# Fitting a helical minibinder to a polysaccharide deacetylase

A protein surface that mixes exposed aromatic rings, open backbone groups and basic side chains poses a chemical problem. A binder must cover the rings while compensating the polar groups for the water it displaces. Here the surface belongs to a polysaccharide deacetylase from Bacteroidota, and the binder has 94 residues. All structures and outcomes are computed predictions, with no experiment behind them.

Target sequence: MFLHNSPFWLRAFFPGFTWRIKTDEKKLFITFDDGPIPDITEFVLDTLRDFNAKATFFCIGDNVRKHPDIFSKVLAAGHTIGNHTFNHLNGWKTDDQEYLSNIQKCDEQLALSTVLFRPPYGRIRKTQSKVVLQNRKIIMWDVLTADFSQELTPDTVLQKSIQYSRNGSIVLFHDSIKAARNMQFTLPRYLEHYAEKGFTFEALPMKWNGI

Starting binder: HYTEEERRRIRELKREIRRLLREILEKYGPRAVRYFLATLRKDLRDPGMTDELKVAEYAVALLKLMLEVFNDWPPDEEEYDNEDRVVREIEAEE

In silico complex, binder last:
Amino acid sequence: MFLHNSPFWLRAFFPGFTWRIKTDEKKLFITFDDGPIPDITEFVLDTLRDFNAKATFFCIGDNVRKHPDIFSKVLAAGHTIGNHTFNHLNGWKTDDQEYLSNIQKCDEQLALSTVLFRPPYGRIRKTQSKVVLQNRKIIMWDVLTADFSQELTPDTVLQKSIQYSRNGSIVLFHDSIKAARNMQFTLPRYLEHYAEKGFTFEALPMKWNGI
Amino acid sequence: HYTEEERRRIRELKREIRRLLREILEKYGPRAVRYFLATLRKDLRDPGMTDELKVAEYAVALLKLMLEVFNDWPPDEEEYDNEDRVVREIEAEE
Repeated sequence: MFLHNSPFWLRAFFPGFTWRIKTDEKKLFITFDDGPIPDITEFVLDTLRDFNAKATFFCIGDNVRKHPDIFSKVLAAGHTIGNHTFNHLNGWKTDDQEYLSNIQKCDEQLALSTVLFRPPYGRIRKTQSKVVLQNRKIIMWDVLTADFSQELTPDTVLQKSIQYSRNGSIVLFHDSIKAARNMQFTLPRYLEHYAEKGFTFEALPMKWNGI
Repeated sequence: HYTEEERRRIRELKREIRRLLREILEKYGPRAVRYFLATLRKDLRDPGMTDELKVAEYAVALLKLMLEVFNDWPPDEEEYDNEDRVVREIEAEE
């Protein structure tokens, strides 16, 4: 089940997770799940460049293994990398040891140090989260674009994404085959809308006030 | 300004809301219900949430999500203490 914005009750129930970067500045934190994928991720990179934007990519480890050249492009463009498990596992349907080892396998494939983790489907168990939070940040979202939806029109995806975005929102797009149609329509129009309003688009910070 | 079909839908949604709140009460106690009701008021402050049909639909969606989350993450005293703190903060604002 999803909503286009993360409701307050949910965010308040999980205060240890990161839902939004609270700020009065006109900043948006655009994120992409499920890449890298040929053509689709490269479209995202080209579009972000056109708006002088930086973003955070929560990469599936197996896609990095299959497409190391696309992953290198993401890094070379100066974007931040997060962990999205190696096989896109649903934490609610996966035993804890398998889930945690899959996260570690993704780190090994990324071959870089990142503290940013987003659970696939937004689904993680309490037992899993306690281990992950020891040395990572669990990054959720303020705005779900729903670009993966096969039922929503691209214009509705855009409209809802704009409706719920605010200063400091973490915005969830997907650079995936399933989301490509809606994402490729929405992303450039979303960026144009907010660029005209004086917003900047930034990658998530690698460190929070946990020092 | 609702059609009869829309009024029937609102009645159905209100029955569903009562059913879902009873389930939360029975499984997770009055602290969880108090938490939902207090945070719902905060979630409804968006000016677009004054339409009775939209409010009812949104409330059903939130309650279903809460039951799904609590099934996988059952509140214990730690979560209940956090819920109580959040309720106090909301009530102090009002």

Each step makes one or more swaps in the incumbent, the best binder so far. Swaps carry forward only when the variant outranks it.

## Around the target's N-terminal helix

Step 1 combines Thr39Leu in binder helix 2 with Lys64Leu in helix 3. The threonine lies against target Phe8 and Trp9, and the lysine against target Met1. The predicted effect is strongly unfavorable for binding, and the starting design stays. The variant cannot be placed reliably on the target, so its contacts offer no explanation. Leucine may be too bulky at position 39, but either swap could be responsible.

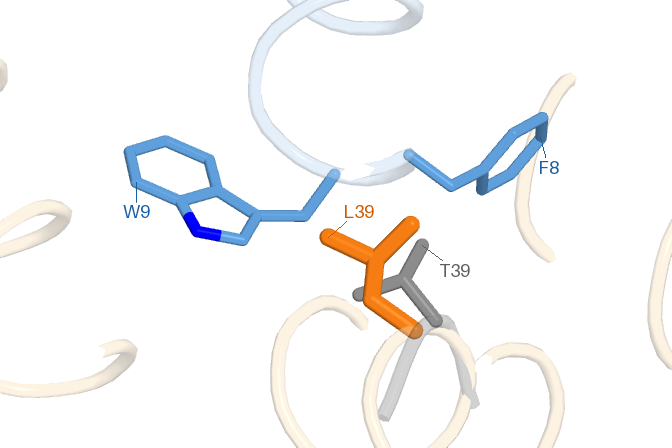
Thr39Leu, overlaid on the earlier pose, with the old side chain gray, the new one orange, and target Phe8 and Trp9 blue. Each close-up shows one of several predicted models, with close polar atoms joined by dashes; some don't hold up in repeat predictions, and the text doesn't count them.

Step 2 makes Leu62Ser in helix 3, where leucine touches target Pro7 and Trp9. This binder is predicted to engage the target more tightly, and it becomes the incumbent. Serine hydrogen-bonds to Trp9, plausibly satisfying the ring NH as leucine cannot. Elsewhere, binder Phe36, Met49 and Tyr58 gain contacts while helix 4 loses some.

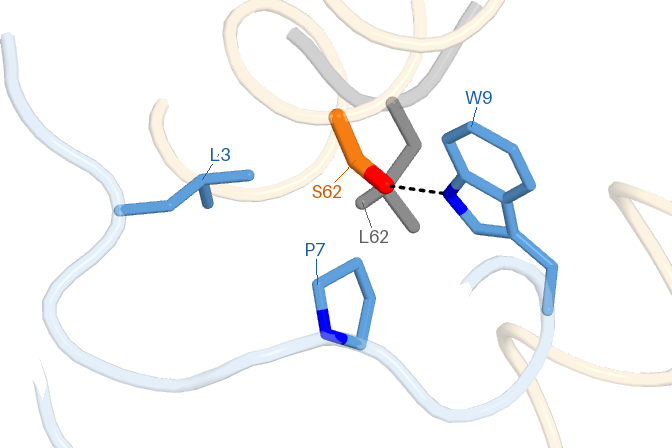
Leu62Ser beside target Leu3, Pro7 and Trp9.

Step 3 pairs Tyr35Val in helix 2 with Asn82Phe in helix 4. The tyrosine rests on target Trp9 and hydrogen-bonds to the backbone of Trp9 and Phe13, while the asparagine bonds to the backbone of target Ala12. Here the swaps lower predicted binding and are dropped. Valine only grazes Trp9, and phenylalanine lies against Ala12 and Phe13. The new packing probably fails to repay the lost hydrogen bonds.

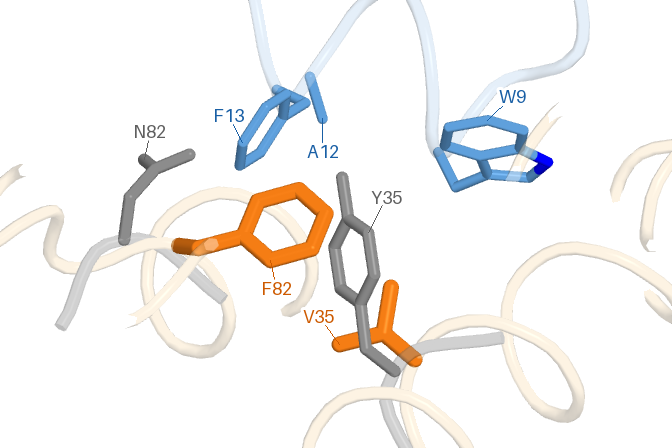
Asn82Phe and Tyr35Val with target Trp9, Ala12 and Phe13.

Step 4 makes Phe70Ile in helix 3, replacing a ring that meets target Phe13. After this swap, the binder is expected to bind more loosely, so Phe70 stays. Isoleucine hardly reaches Phe13, suggesting that this contact needs the length and flat face of a ring.

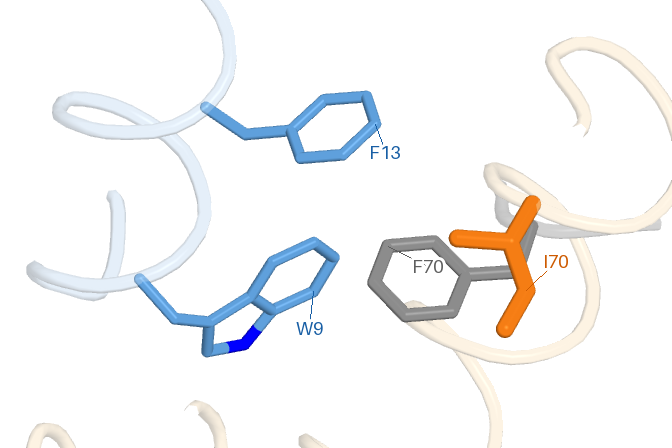
Phe70Ile near target Trp9 and Phe13.

## The basic flanks and target Trp92

Step 5 joins Lys42Arg in helix 2 with Glu79Asp in helix 4. The lysine touches target Phe8; the glutamate touches target Phe13 and forms a salt bridge with target Lys126. The computed effect is favorable for binding, and both swaps enter the incumbent. Each new residue keeps its aromatic partner, but the salt bridge disappears and Arg42 sits near the like charge of target Arg11. These contacts do not readily explain the gain.

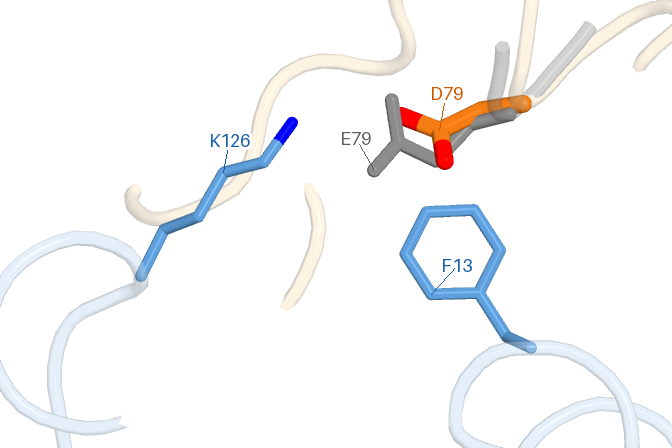
Glu79Asp with target Phe13 and Lys126.

Step 6 makes Asp72Glu in helix 3, where aspartate both touches and hydrogen-bonds to target Trp92. The variant is predicted to engage about as tightly as the incumbent, which stays. Glutamate keeps the packing without the hydrogen bond, so that bond may contribute little.

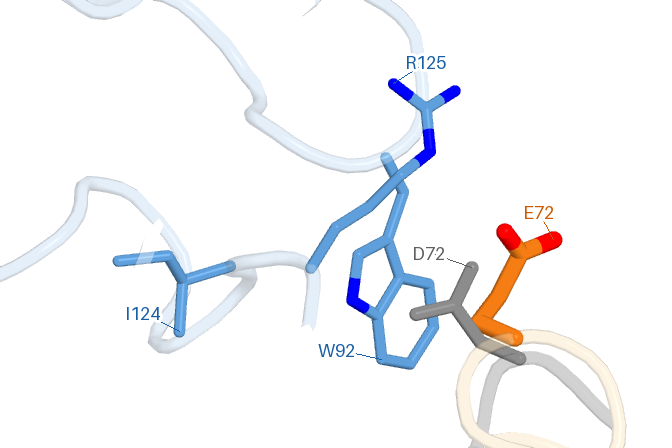
Asp72Glu beside target Trp92, Ile124 and Arg125.

Step 7 combines Asp72Met with Asn82Glu, changing the residues that bond to target Trp92 and the Ala12 backbone. Here predicted binding holds roughly steady, and neither swap is kept. Methionine still lies against Trp92, while Glu82 has no lasting partner. Both hydrogen bonds appear dispensable, although contacts gained elsewhere may compensate.

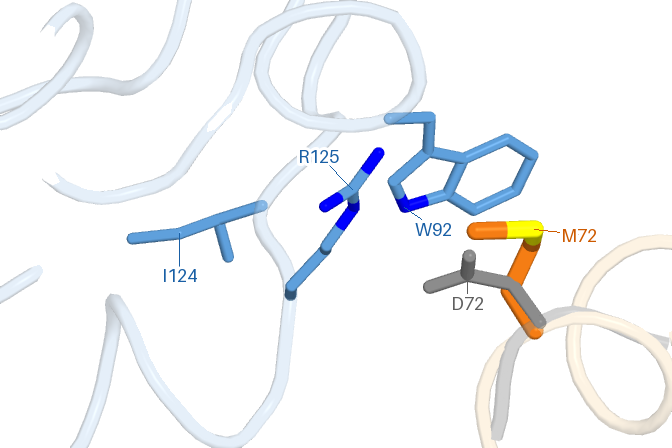
Asp72Met beside target Trp92, Ile124 and Arg125.

## The target backbone from Phe8 to Phe13

Step 8 pairs Tyr35Thr with Val69Ala. The tyrosine bonds to the target backbone, and the valine, in helix 3, covers target Trp9 and Phe14. After these swaps, the binder is expected to bind far more loosely, and the incumbent stands. Threonine touches target Phe13 without the backbone bonds, and alanine only brushes target Trp9 and Trp92. Both side chains are probably too short to do the work of their predecessors.

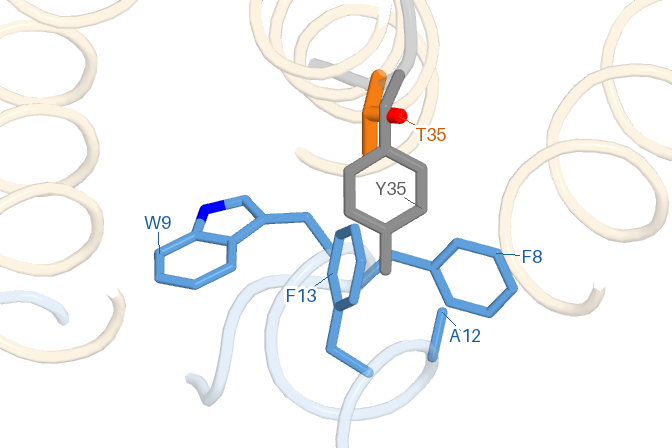
Tyr35Thr with target Phe8, Trp9, Ala12 and Phe13.

Step 9 combines Tyr35Phe, which removes the hydroxyl bonded to the target backbone, with Asp76Glu, at a loop residue paired with target Lys126. The predicted effect is strongly unfavorable, and both are discarded. Phenylalanine still rests on target Trp9 and glutamate keeps the salt bridge, but the backbone bonds vanish. The missing hydroxyl is the likeliest cause, though the paired swap prevents a firm assignment.

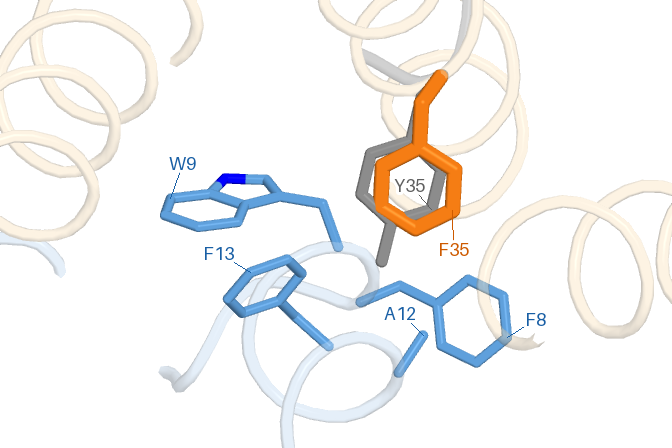
Tyr35Phe with target Phe8, Trp9, Ala12 and Phe13.

Step 10 makes Asp43Ile in helix 2, where aspartate touches target Phe8 and hydrogen-bonds to its backbone. This binder is modelled to engage far less tightly than the incumbent, so Asp43 stays. Isoleucine makes no persistent contact. Backbone NH groups at the start of a helix lack partners within it, and aspartate probably supplies an acceptor that a hydrocarbon cannot.

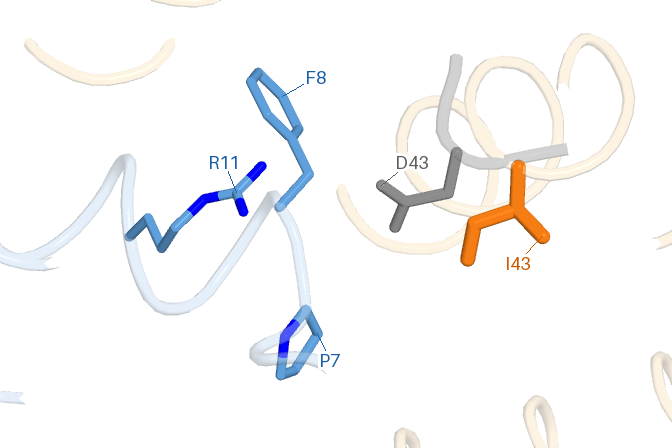
Asp43Ile near target Pro7, Phe8 and Arg11.

Step 11 joins Tyr35Arg, again at the backbone-bonding tyrosine, with Leu65Val in helix 3, where leucine spans target Leu3, Pro7 and Trp9. Here the swaps sharply lower predicted binding and are dropped. Arginine finds no stable partner, and valine keeps Leu3 and Trp9 but loses Pro7. Loss of the tyrosine's bonds again fits the result, and the smaller valine may add to the cost.

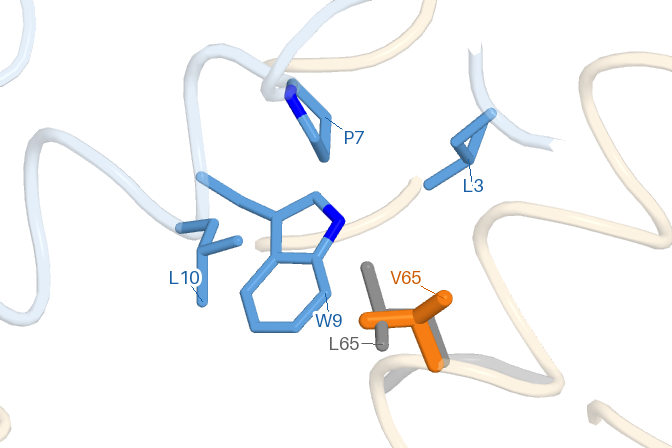
Leu65Val among target Leu3, Pro7, Trp9 and Leu10.

## The rim, from target Tyr164 past Leu3 to Trp92

Step 12 pairs Met49Asn, at a loop residue that skims target Tyr164, with Tyr58Lys in helix 3, where the ring covers target Leu3. After these swaps, the binder is expected to bind more loosely, and neither is kept. Asparagine makes no lasting contact and lysine scarcely reaches Leu3, so reduced nonpolar packing is a plausible cause.

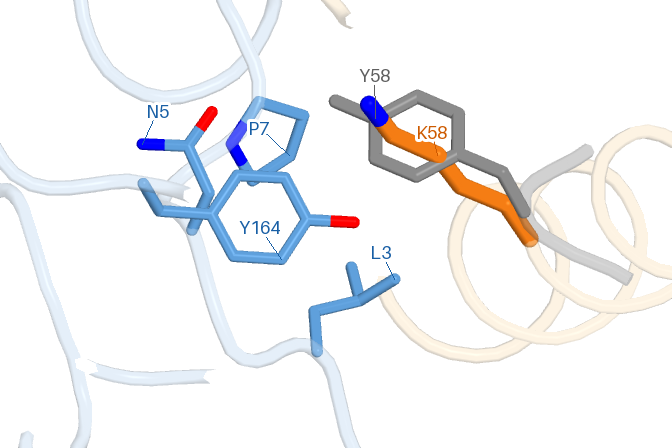
Tyr58Lys with target Leu3, Asn5, Pro7 and Tyr164.

Step 13 combines Lys54Glu and Asp72Glu, both in helix 3. The lysine has no regular target partner, and the aspartate bonds to target Trp92. The computed effect is favorable for binding, and this variant becomes the incumbent. Glu54 forms a salt bridge with target Lys160 and hydrogen-bonds to target Gln163 and Tyr164. Glu72 touches Trp92 and pairs with target Arg125. Because Asp72Glu alone is neutral in step 6, the charge reversal at position 54 probably drives the gain, though the swaps may cooperate.

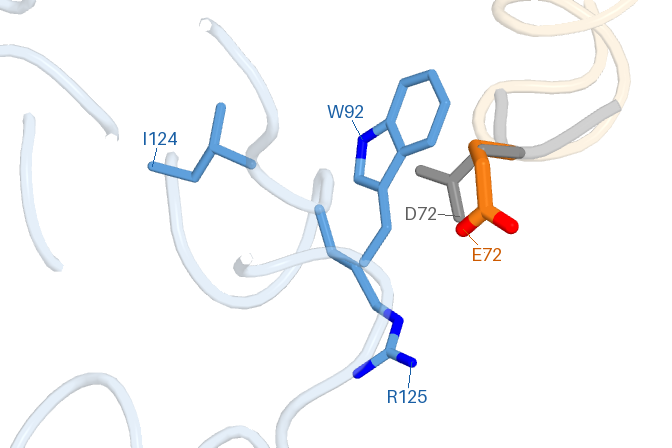
Asp72Glu with target Trp92, Ile124 and Arg125.

Step 14 makes Pro47Tyr in a loop, where proline touches target Asn5 and Tyr164. The variant is predicted to engage about as tightly as the incumbent and is not adopted. Tyrosine keeps Tyr164 and trades Asn5 for packing and a hydrogen bond with target Arg166. Binder Glu54 loses its bond to Tyr164, so gains and losses may cancel.

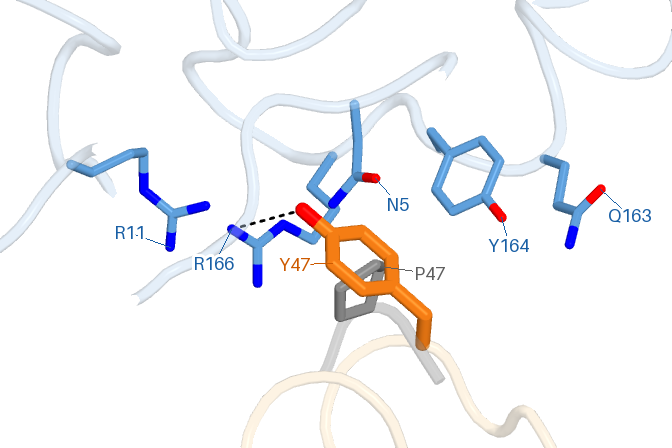
Pro47Tyr near target Asn5, Tyr164 and Arg166.

Step 15 joins Glu52Pro and Glu72Gln in helix 3. Glu52 has no steady partner, while Glu72 meets target Trp92 and Arg125. Here predicted binding is essentially unchanged, and the incumbent stays. Proline adds no contact, and glutamine retains Trp92 without the salt bridge, suggesting that charge matters little at position 72.

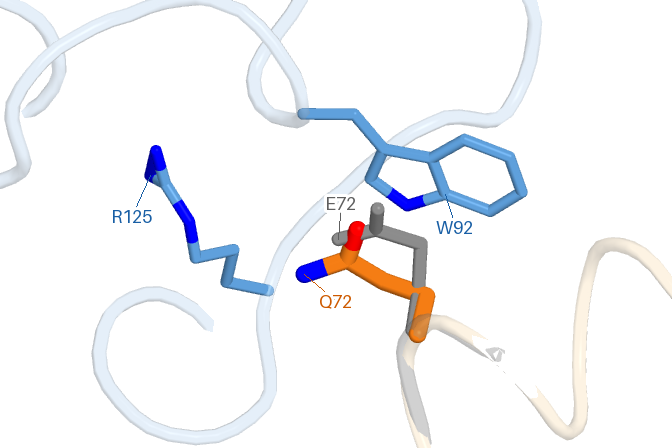
Glu72Gln beside target Trp92 and Arg125.

Step 16 makes Leu65Ile, at a residue lying against target Leu3 and Trp9. After this swap, the binder is expected to bind much as before, and Leu65 stays. Isoleucine keeps both contacts, presumably because it offers similar nonpolar bulk.

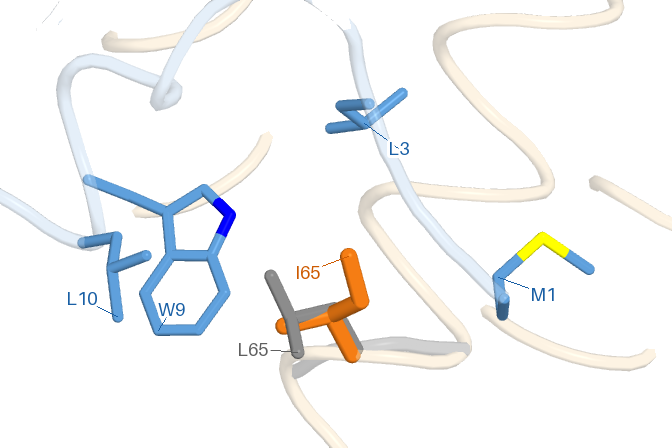
Leu65Ile among target Met1, Leu3, Trp9 and Leu10.

Step 17 makes Glu68Met in helix 3, where glutamate touches target Trp92 and forms a salt bridge with target Arg123. The predicted effect is about neutral, and Glu68 remains. Methionine keeps only the Trp92 contact. The salt bridge may be worth little, or nonpolar packing may offset its loss.

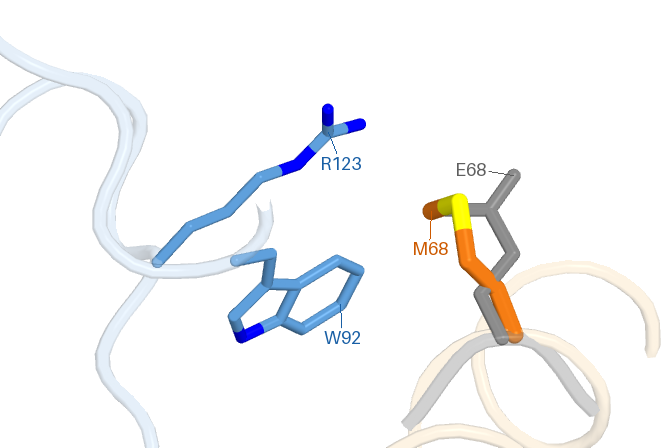
Glu68Met with target Trp92 and Arg123.

## The whole interface

The best design is the incumbent from step 13, whose predicted binding is far better than that of the start. It carries Lys42Arg, Lys54Glu, Leu62Ser, Asp72Glu and Glu79Asp.

Final binder: HYTEEERRRIRELKREIRRLLREILEKYGPRAVRYFLATLRRDLRDPGMTDELEVAEYAVASLKLMLEVFNEWPPDEEDYDNEDRVVREIEAEE

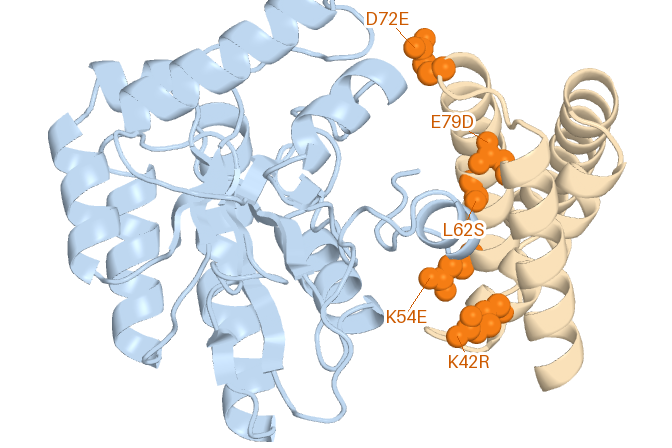
The final complex, with the target pale blue, the binder pale orange, and side chains that differ from the start as orange spheres.

The predictions favor a binder that surrounds target Phe8, Trp9 and Phe13 with nonpolar packing and well-placed hydrogen bonds. On the binder, that means aspartate at 43 and tyrosine at 35 for the target backbone, a small polar serine at 62, and an aromatic ring at 70. Every variant lacking Tyr35 ranks lower, although each also carries another swap. Paired swaps likewise support keeping Thr39, Tyr58, Val69 and a leucine-sized side chain at 65, and placing glutamate at 54 opposite target Lys160.

Binder positions 47, 68 and 72 tolerate the alternatives tried, and the salt bridges from 68 and 72 appear optional. The changes to avoid are those that strip the backbone bonds from positions 35 and 43 or shorten the side chains covering the target's aromatic rings.